Q: A phenylalanine sits among the helices of FlgN, a flagellar protein from Helicobacter, where both helices of a 63-residue minibinder meet it. How does the rest of the binder lie?

The target is MVVLHSHLENALKQLKELIDLTERDIRDIKLAKHTEIFERNHQKQLAIQAFEKEKANIDVQMLSLKNQFPDKEMSELLDEKTSDFLNQMRESLFVLKEKNLIYSRMAFAVSEFYSSLIQQIIPHDTCDYKGSRHVGSHFLRVQA

The starting binder is MSEPTSEDVLDEVRRNNRRAIDAFEDALERVADYLRSDPSARDPNSPLRRLVDELAEALEAPR

Predicted structure:
Amino acid sequence: MVVLHSHLENALKQLKELIDLTERDIRDIKLAKHTEIFERNHQKQLAIQAFEKEKANIDVQMLSLKNQFPDKEMSELLDEKTSDFLNQMRESLFVLKEKNLIYSRMAFAVSEFYSSLIQQIIPHDTCDYKGSRHVGSHFLRVQA
Amino acid sequence: MSEPTSEDVLDEVRRNNRRAIDAFEDALERVADYLRSDPSARDPNSPLRRLVDELAEALEAPR
Repeated sequence: MVVLHSHLENALKQLKELIDLTERDIRDIKLAKHTEIFERNHQKQLAIQAFEKEKANIDVQMLSLKNQFPDKEMSELLDEKTSDFLNQMRESLFVLKEKNLIYSRMAFAVSEFYSSLIQQIIPHDTCDYKGSRHVGSHFLRVQA
Repeated sequence: MSEPTSEDVLDEVRRNNRRAIDAFEDALERVADYLRSDPSARDPNSPLRRLVDELAEALEAPR
């Protein structure tokens, strides 16, 4: 039980970290702080990997517990502390899913906005375009 | 709202994060290329100057 509680606690910590990192991305995207978002991607990947490691360990501990007491239901094997951790994890997953959806919608809207502005600033081929463009061809070579 | 699994939620986080970064990097690459090829397009009075500078700097920093 001590080992199981430790893995549950560590897993919950990673979910709360992911929520915090996502909330920071939401704030930073509103402020056009894209460098922070790019750098934070590494932290998000590490937190995901750490959670997946802890989840695998939790699954091993749960299976071991059930094999040790095959006549009991899982609900009979879990202490109150384990059940509380599991409930907090479910709540945190729900929050993370909702925050990630918000971020995704904002990122899409901001990306569309940047694309529109870039089209207004960066001229596409506005002259006779015959499969090649001799004036400004280096500019269009970077490709829209 | 259905009860999410951790696998599903984390897969969504990975996908959405990758899509957002790819979209921003594409926009930043277009801006950076424009600034390198036509210095007159970097009007210091442009209302987009701060955005352009931030986007270009981000391309130089992380991966």

A: Every structure and outcome here is a computed prediction, untested by experiment. That phenylalanine is the target's Phe38. The binder's first helix runs from a hydrophobic patch around target Phe51, past polar Asn41 and Asn100, to Phe38 and on to Ile121. Its second helix returns past target Tyr114 and His34.

Q: The first round puts arginine in place of Ile21, leucine in place of Phe24 and arginine in place of Glu57. What happens?

A: Ile21 touches target Phe38 and Asn41, Phe24 meets Ile29, Phe38, Ala107, Val110 and Tyr114, and Glu57 grazes Thr35. The predicted gain is large, and this becomes the working design. The binder shifts, Arg21 hydrogen bonds to the Phe38 backbone, Leu24 keeps the old partners except Tyr114, and Arg57 stays peripheral. The new bond and smaller hydrophobic side chain may seat the helix better, but no mutation is isolated.

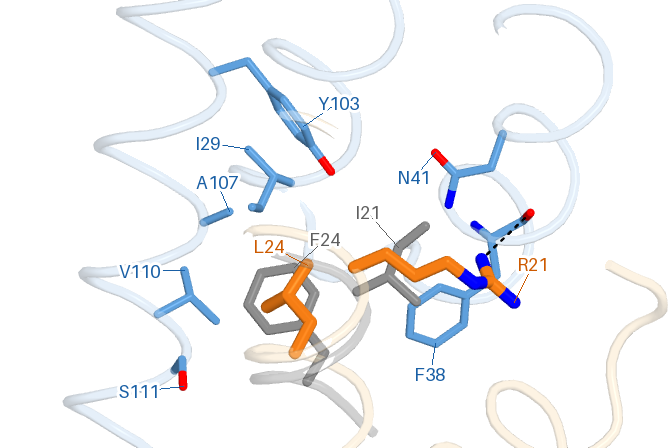
Leucine in place of Phe24 and arginine in place of Ile21 near target Phe38, with old side chains gray, new ones orange and target residues blue. The close-ups each come from a single predicted structure, whose polar contacts are dashed; a bond that most other predictions lack is treated as absent in the text.

Q: What about glutamine in place of Ser6, alanine in place of Val13 and methionine in place of Leu28?

A: Ser6 rests against target Phe51 and Leu93, Val13 against Leu96 and Asn100, and Leu28 against His34, Phe38 and Tyr114. The variant scores far below the working design and cannot be placed reliably. Crowding at position 6 or lost packing at 13 could contribute.

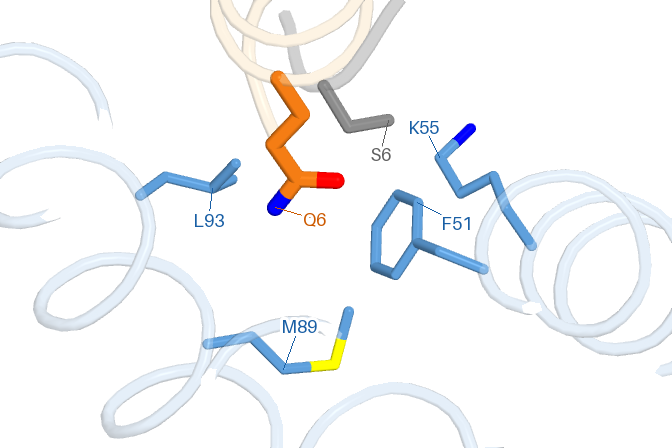
Glutamine in place of Ser6, near target Phe51 and Leu93.

Q: And proline in place of Val31, with glutamate in place of Arg63?

A: Val31 contacts target Tyr114 and Ile118, while the terminal Arg63 brushes His42. The pair is predicted to impair binding. Pro31 meets Ile118 and Ile122, Glu63 has no lasting partner, and the shifted binder loses Arg21's hydrogen bond. Proline lacks a backbone amide hydrogen and may distort the first helix.

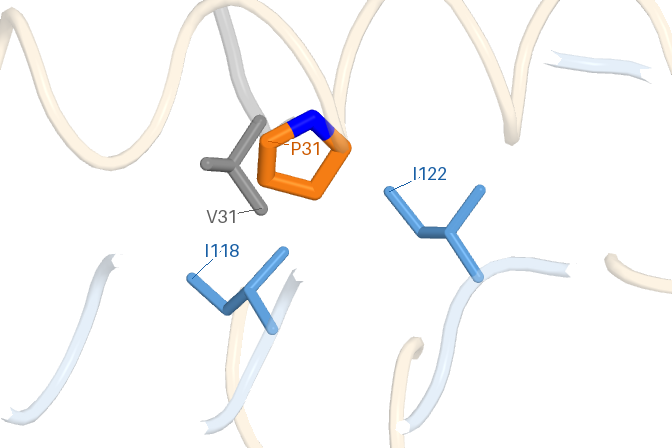
Proline in place of Val31 near target Ile118 and Ile122, with the old binder overlaid on the new pose.

Q: How about lysine in place of Leu10, arginine in place of Ala23 and methionine in place of Tyr34?

A: Leu10 lies against target Phe51, Ala23 against Phe108 with a backbone hydrogen bond to Ser111, and Tyr34 against Ile121 and Ile122. A large predicted loss follows, with the binding mode uncertain. Charges beside the target's aromatic rings are a plausible cause.

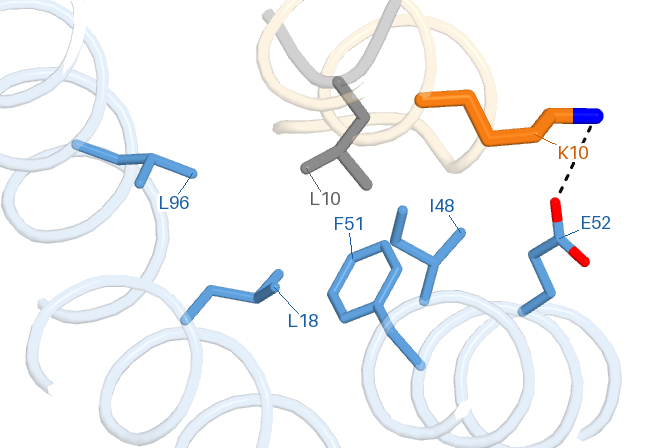
Lysine in place of Leu10, near target Ile48 and Phe51.

Q: What comes of aspartate in place of Glu12 and valine in place of Leu28?

A: Glu12 forms a salt bridge with target Lys97, and Leu28 touches His34, Phe38 and Tyr114. The mutations are expected to reduce affinity sharply. Asp12 only skims Asn100, and Val28 has no consistent contact. Both seem too short to reach the old partners, though their effects cannot be separated.

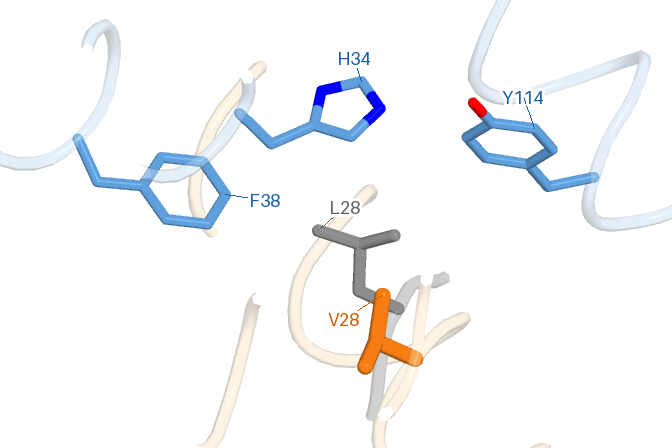
Valine in place of Leu28, near target His34, Phe38 and Tyr114.

Q: What does asparagine in place of Leu24 do?

A: Leu24 sits among target Ile29, Phe38, Ala107 and Val110. This mutation alone is predicted to be strongly deleterious, leaving no dependable placement. Asparagine is close to leucine in size, so the likely problem is an amide giving up water for nonpolar neighbours.

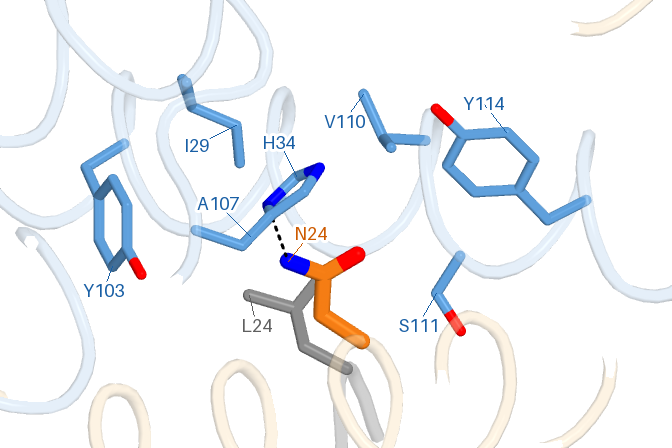
Asparagine in place of Leu24, near target Ile29, Ala107 and Val110.

Q: And glutamine in place of Asn17?

A: Asn17 hydrogen bonds to target Lys44 and Asn100. The change is predicted to be neutral and is not kept. Gln17 bonds to Asn41, including its backbone, and the binder shifts, gaining contacts through its Pro4 and Val9 but losing Arg21's hydrogen bond and contact with target Phe108. These exchanges may cancel.

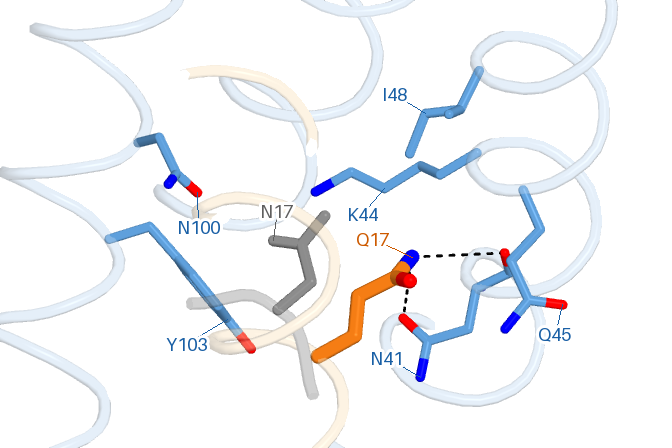
Glutamine in place of Asn17, near target Asn41, Lys44 and Asn100.

Q: Suppose phenylalanine goes in place of both Arg19 and Leu28?

A: Arg19 leans on target Phe108, and Leu28 on His34, Phe38 and Tyr114. This scores below the working design. Both rings keep those partners, but binder Arg21 loses target Phe38 and binder Leu24 loses Ile29. The added bulk may disturb neighbouring contacts.

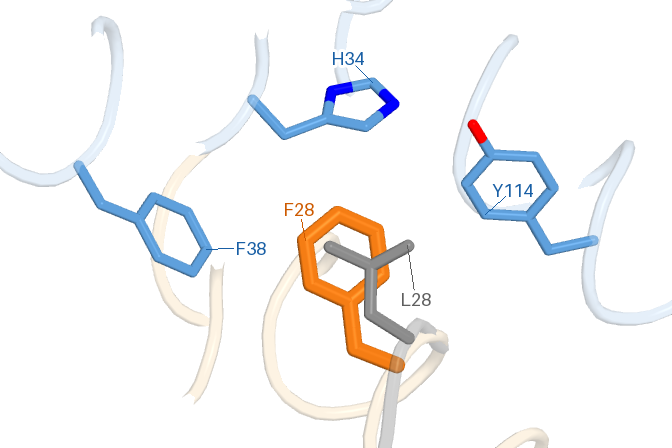
Phenylalanine in place of Leu28, near target His34, Phe38 and Tyr114.

Q: How does glutamate in place of Leu10 fare?

A: Leu10 covers target Phe51. Glutamate is predicted to impair binding severely, and the binder's position becomes uncertain. This hydrophobic patch probably accommodates charge poorly, which also fits the round that included lysine here.

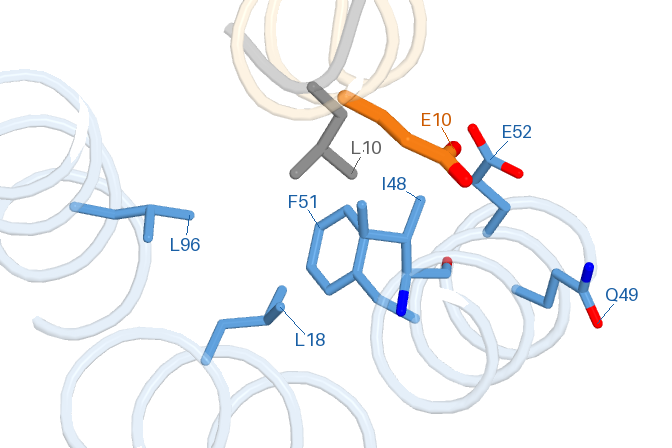
Glutamate in place of Leu10 near target Ile48 and Phe51, with the variant overlaid on the earlier pose.

Q: What of tyrosine in place of Leu10, arginine in place of Glu12 and glutamate in place of Arg14?

A: Leu10 touches target Phe51, while Glu12 and Arg14 form salt bridges with Lys97 and Glu52, respectively. The predicted loss is large, with no trustworthy structure. Both reversals would bring like charges together, and tyrosine may fit poorly too.

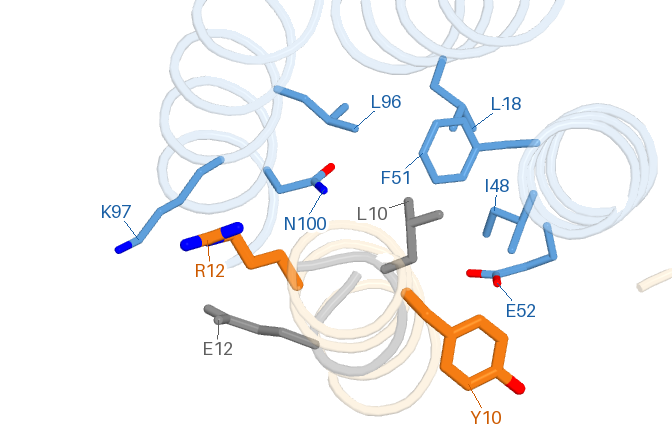
Tyrosine in place of Leu10 and arginine in place of Glu12, near target Phe51 and Lys97.

Q: What about glutamine in place of Asn17 together with leucine in place of Val31?

A: Asn17 bonds to target Lys44 and Asn100, and Val31 meets Tyr114 and Ile118. The pair is predicted to improve binding and joins the working design. Gln17 again bonds to Asn41, and Leu31 rests on Ile118. The binder shifts, bringing its Pro4 and Val9 against target Lys97 while losing Glu12's salt bridge and Arg21's hydrogen bond. Since glutamine alone is neutral, the benefit probably comes from leucine or the combination.

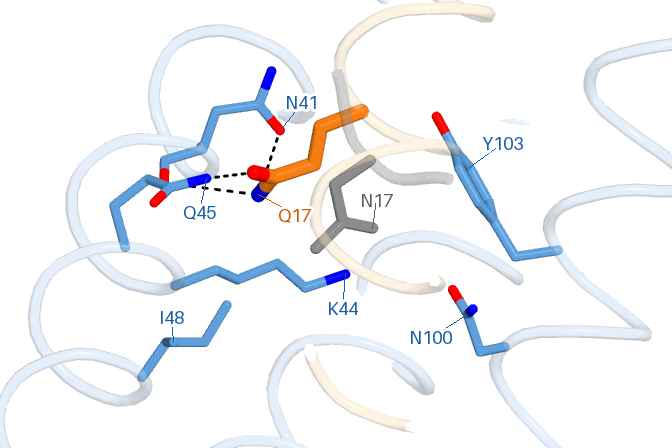
Glutamine in place of Asn17, beside target Asn41, Lys44 and Asn100.

Q: And phenylalanine in place of Ala20?

A: Ala20 only just reaches target Phe38, Tyr103 and Ala107. The mutation is expected to enhance affinity and is carried forward. Phe20 contacts Ile29, His34, Ile37, Phe38, Ala107 and Val110, apparently filling a largely hydrophobic hollow that a methyl group leaves empty.

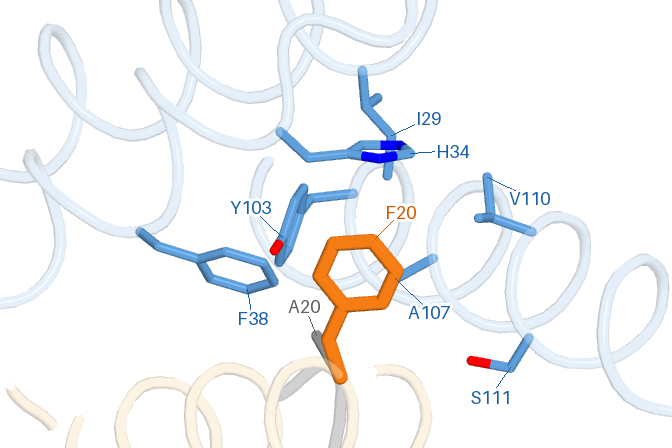
Phenylalanine in place of Ala20, near target Ile29, Phe38 and Val110.

Q: What happens with aspartate in place of Asn16 and isoleucine in place of Leu59?

A: Asn16 hydrogen bonds to target Asn100 and touches Tyr103 and Ser104; Leu59, on the second helix, meets Phe38. The result is a predicted loss. Asp16 bonds to Asn100 and Ser104 but leaves Tyr103, and Ile59 scarcely reaches Phe38. Either looser packing or a partly buried charge could outweigh the added bond.

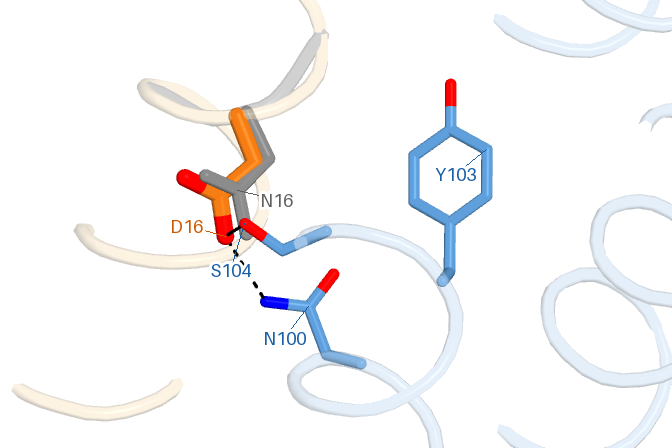
Aspartate in place of Asn16, near target Asn100, Tyr103 and Ser104.

Q: How about glutamine in place of Val13?

A: Val13 sits between target Ile48, Leu96 and Asn100. Glutamine scores about level, so valine stays. Gln13 hydrogen bonds to target Thr22, Lys44 and Asn100 but gives up Ile48 and Leu96. The polar contacts may just repay the lost hydrophobic ones.

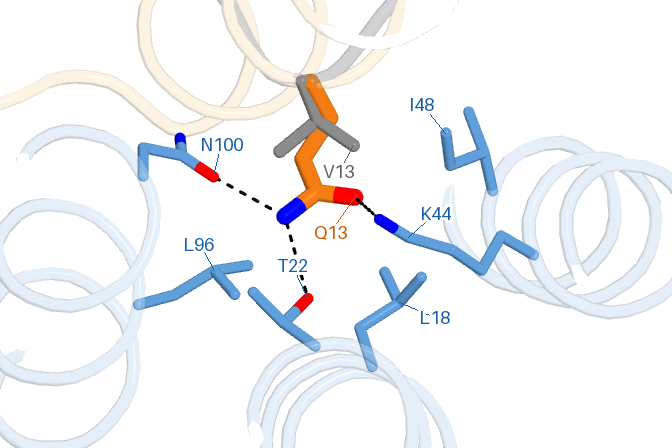
Glutamine in place of Val13, near target Thr22, Lys44 and Asn100.

Q: And isoleucine in place of Tyr34?

A: Tyr34 lies on target Ile121 and Ile122. Predicted binding is essentially unchanged, and tyrosine remains. Ile34 keeps both partners, although binder Leu48 loses Ile121. Hydrophobic contact seems to suffice here without a ring.

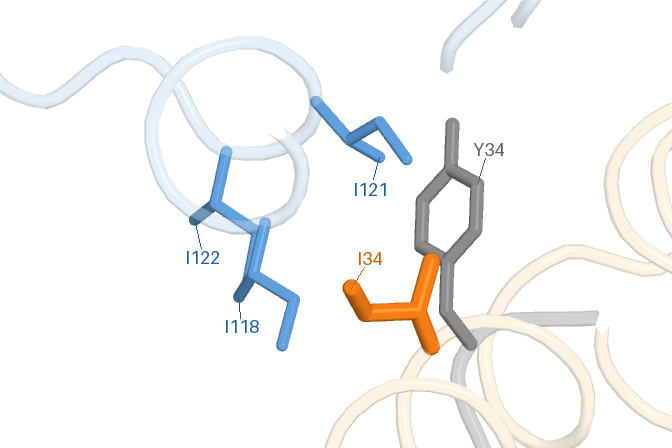
Isoleucine in place of Tyr34, near target Ile121 and Ile122.

Q: What follows from tyrosine in place of Val13 and asparagine in place of Gln17?

A: Val13 touches target Ile48, Leu96 and Asn100, while Gln17 bonds to Asn41 and touches Lys44. The variant scores far below the working design. Tyr13 adds contacts, including a hydrogen bond to target Thr22, Asn17 trades Asn41 for a bond to Lys44, and binder Phe20 loses target His34. The contacts do not readily explain so large a drop; the ring may crowd the interface, or Gln17 may now matter more.

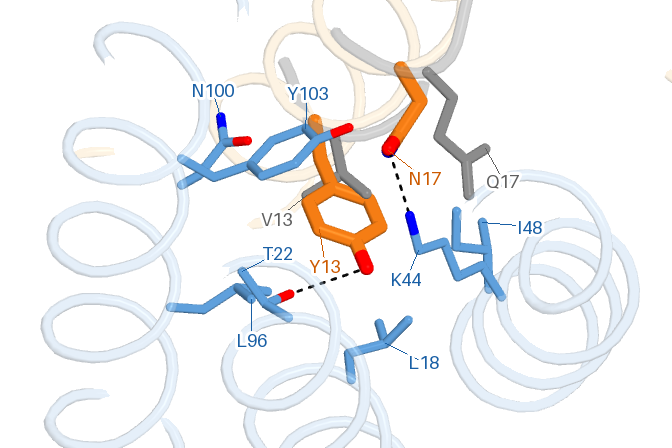
Tyrosine in place of Val13 and asparagine in place of Gln17, near target Thr22, Lys44 and Asn100.

Q: What does tryptophan in place of Phe20 do?

A: Phe20 occupies the hollow lined by target Ile29, Ile37, Phe38 and their neighbours. Tryptophan is predicted to be deleterious. It gains Ser111 and a hydrogen bond to Tyr103 but loses Ile37, and binder Ala27 parts from target Tyr114. With alanine apparently too small, tryptophan may be too large.

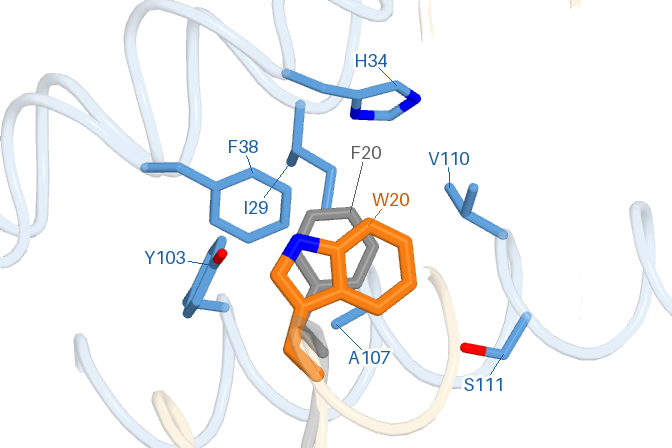
Tryptophan in place of Phe20, near target Phe38, Tyr103 and Ser111.

Q: Suppose methionine goes in place of both Leu10 and Leu31?

A: Leu10 now contacts target Ile48 and Phe51, and Leu31 contacts Ile118 and Ile121. The pair is predicted to be neutral, and the leucines stay. Met10 adds target Leu18, while Met31 exchanges Ile121 for Tyr114. A flexible nonpolar chain seems an adequate substitute.

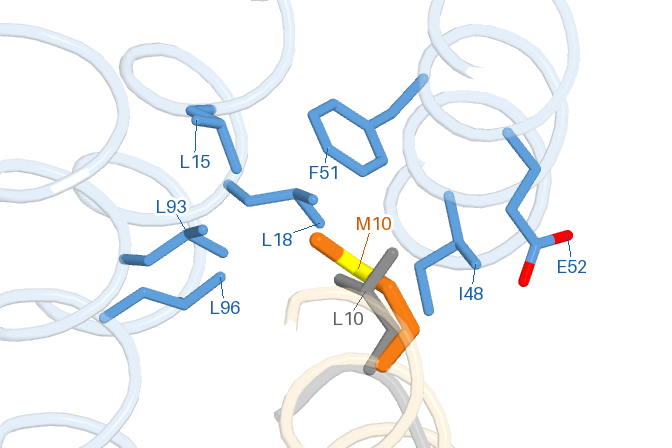
Methionine in place of Leu10, near target Leu18, Ile48 and Phe51.

Q: And leucine in place of Ser6, with tyrosine in place of Leu59?

A: Ser6 meets target Phe51 and Leu93, and Leu59 meets Phe38. These mutations are expected to reduce affinity greatly. Leu6 adds target Lys55, Tyr59 only grazes Phe38, and binder Glu12 loses its backbone bond to target Asn100. Bulk at position 6 or poorer packing at 59 could be responsible, though neither is tested alone.

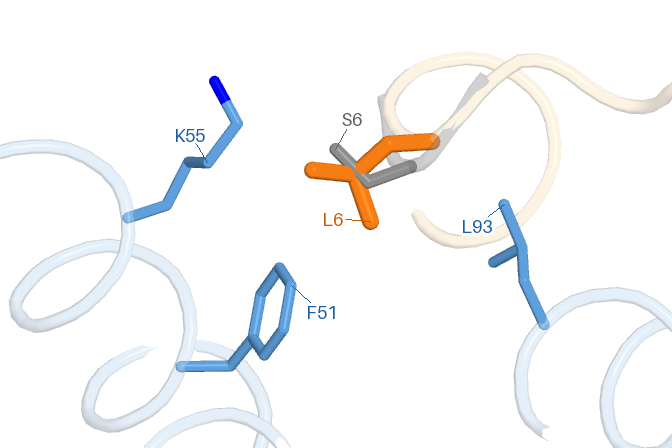
Leucine in place of Ser6, near target Phe51, Lys55 and Leu93.

Q: Which design comes out best overall?

A: The one from round twelve, carrying Gln17, Phe20, Arg21, Leu24, Leu31 and Arg57. It scores far above the start, and its interface is predicted with confidence.

Its sequence is MSEPTSEDVLDEVRRNQRRFRDALEDALERLADYLRSDPSARDPNSPLRRLVDELARALEAPR

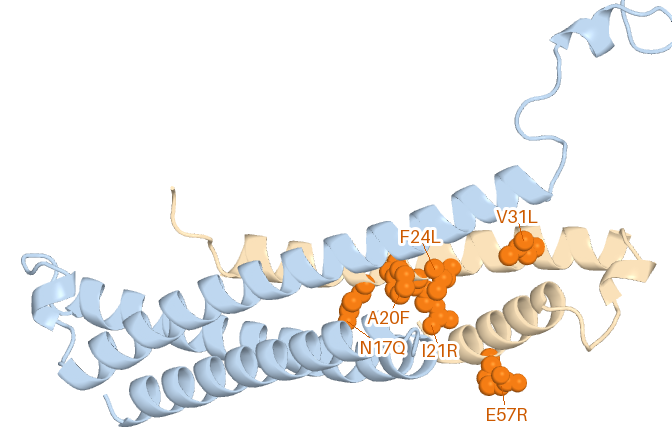
The final complex, with the target pale blue, the binder pale orange and side chains that differ from the start as orange spheres.

Q: What does this target want from a binder?

A: The predictions favor hydrophobic side chains of fitting size along the first helix. Around target Phe38, that means phenylalanine at binder position 20 and leucine at 24, supported by Leu59 from the second helix. Near target Phe51 and Ile118, they favor leucine or methionine at binder positions 10 and 31, respectively, with tyrosine or isoleucine at 34. The polar stretch suits amides, with binder Asn16 and Gln17 bonding to target Asn100 and Asn41. Nearby, binder position 13 accepts valine or glutamine, and Arg14 pairs with target Glu52.

They most clearly disfavor glutamate at 10, asparagine at 24 and tryptophan at 20. Less certainly, because the mutations come in groups, they argue against enlarging Ser6, alanine or tyrosine at 13, replacing Leu28 or Leu59, proline at 31, and reversing the charges at 12 and 14.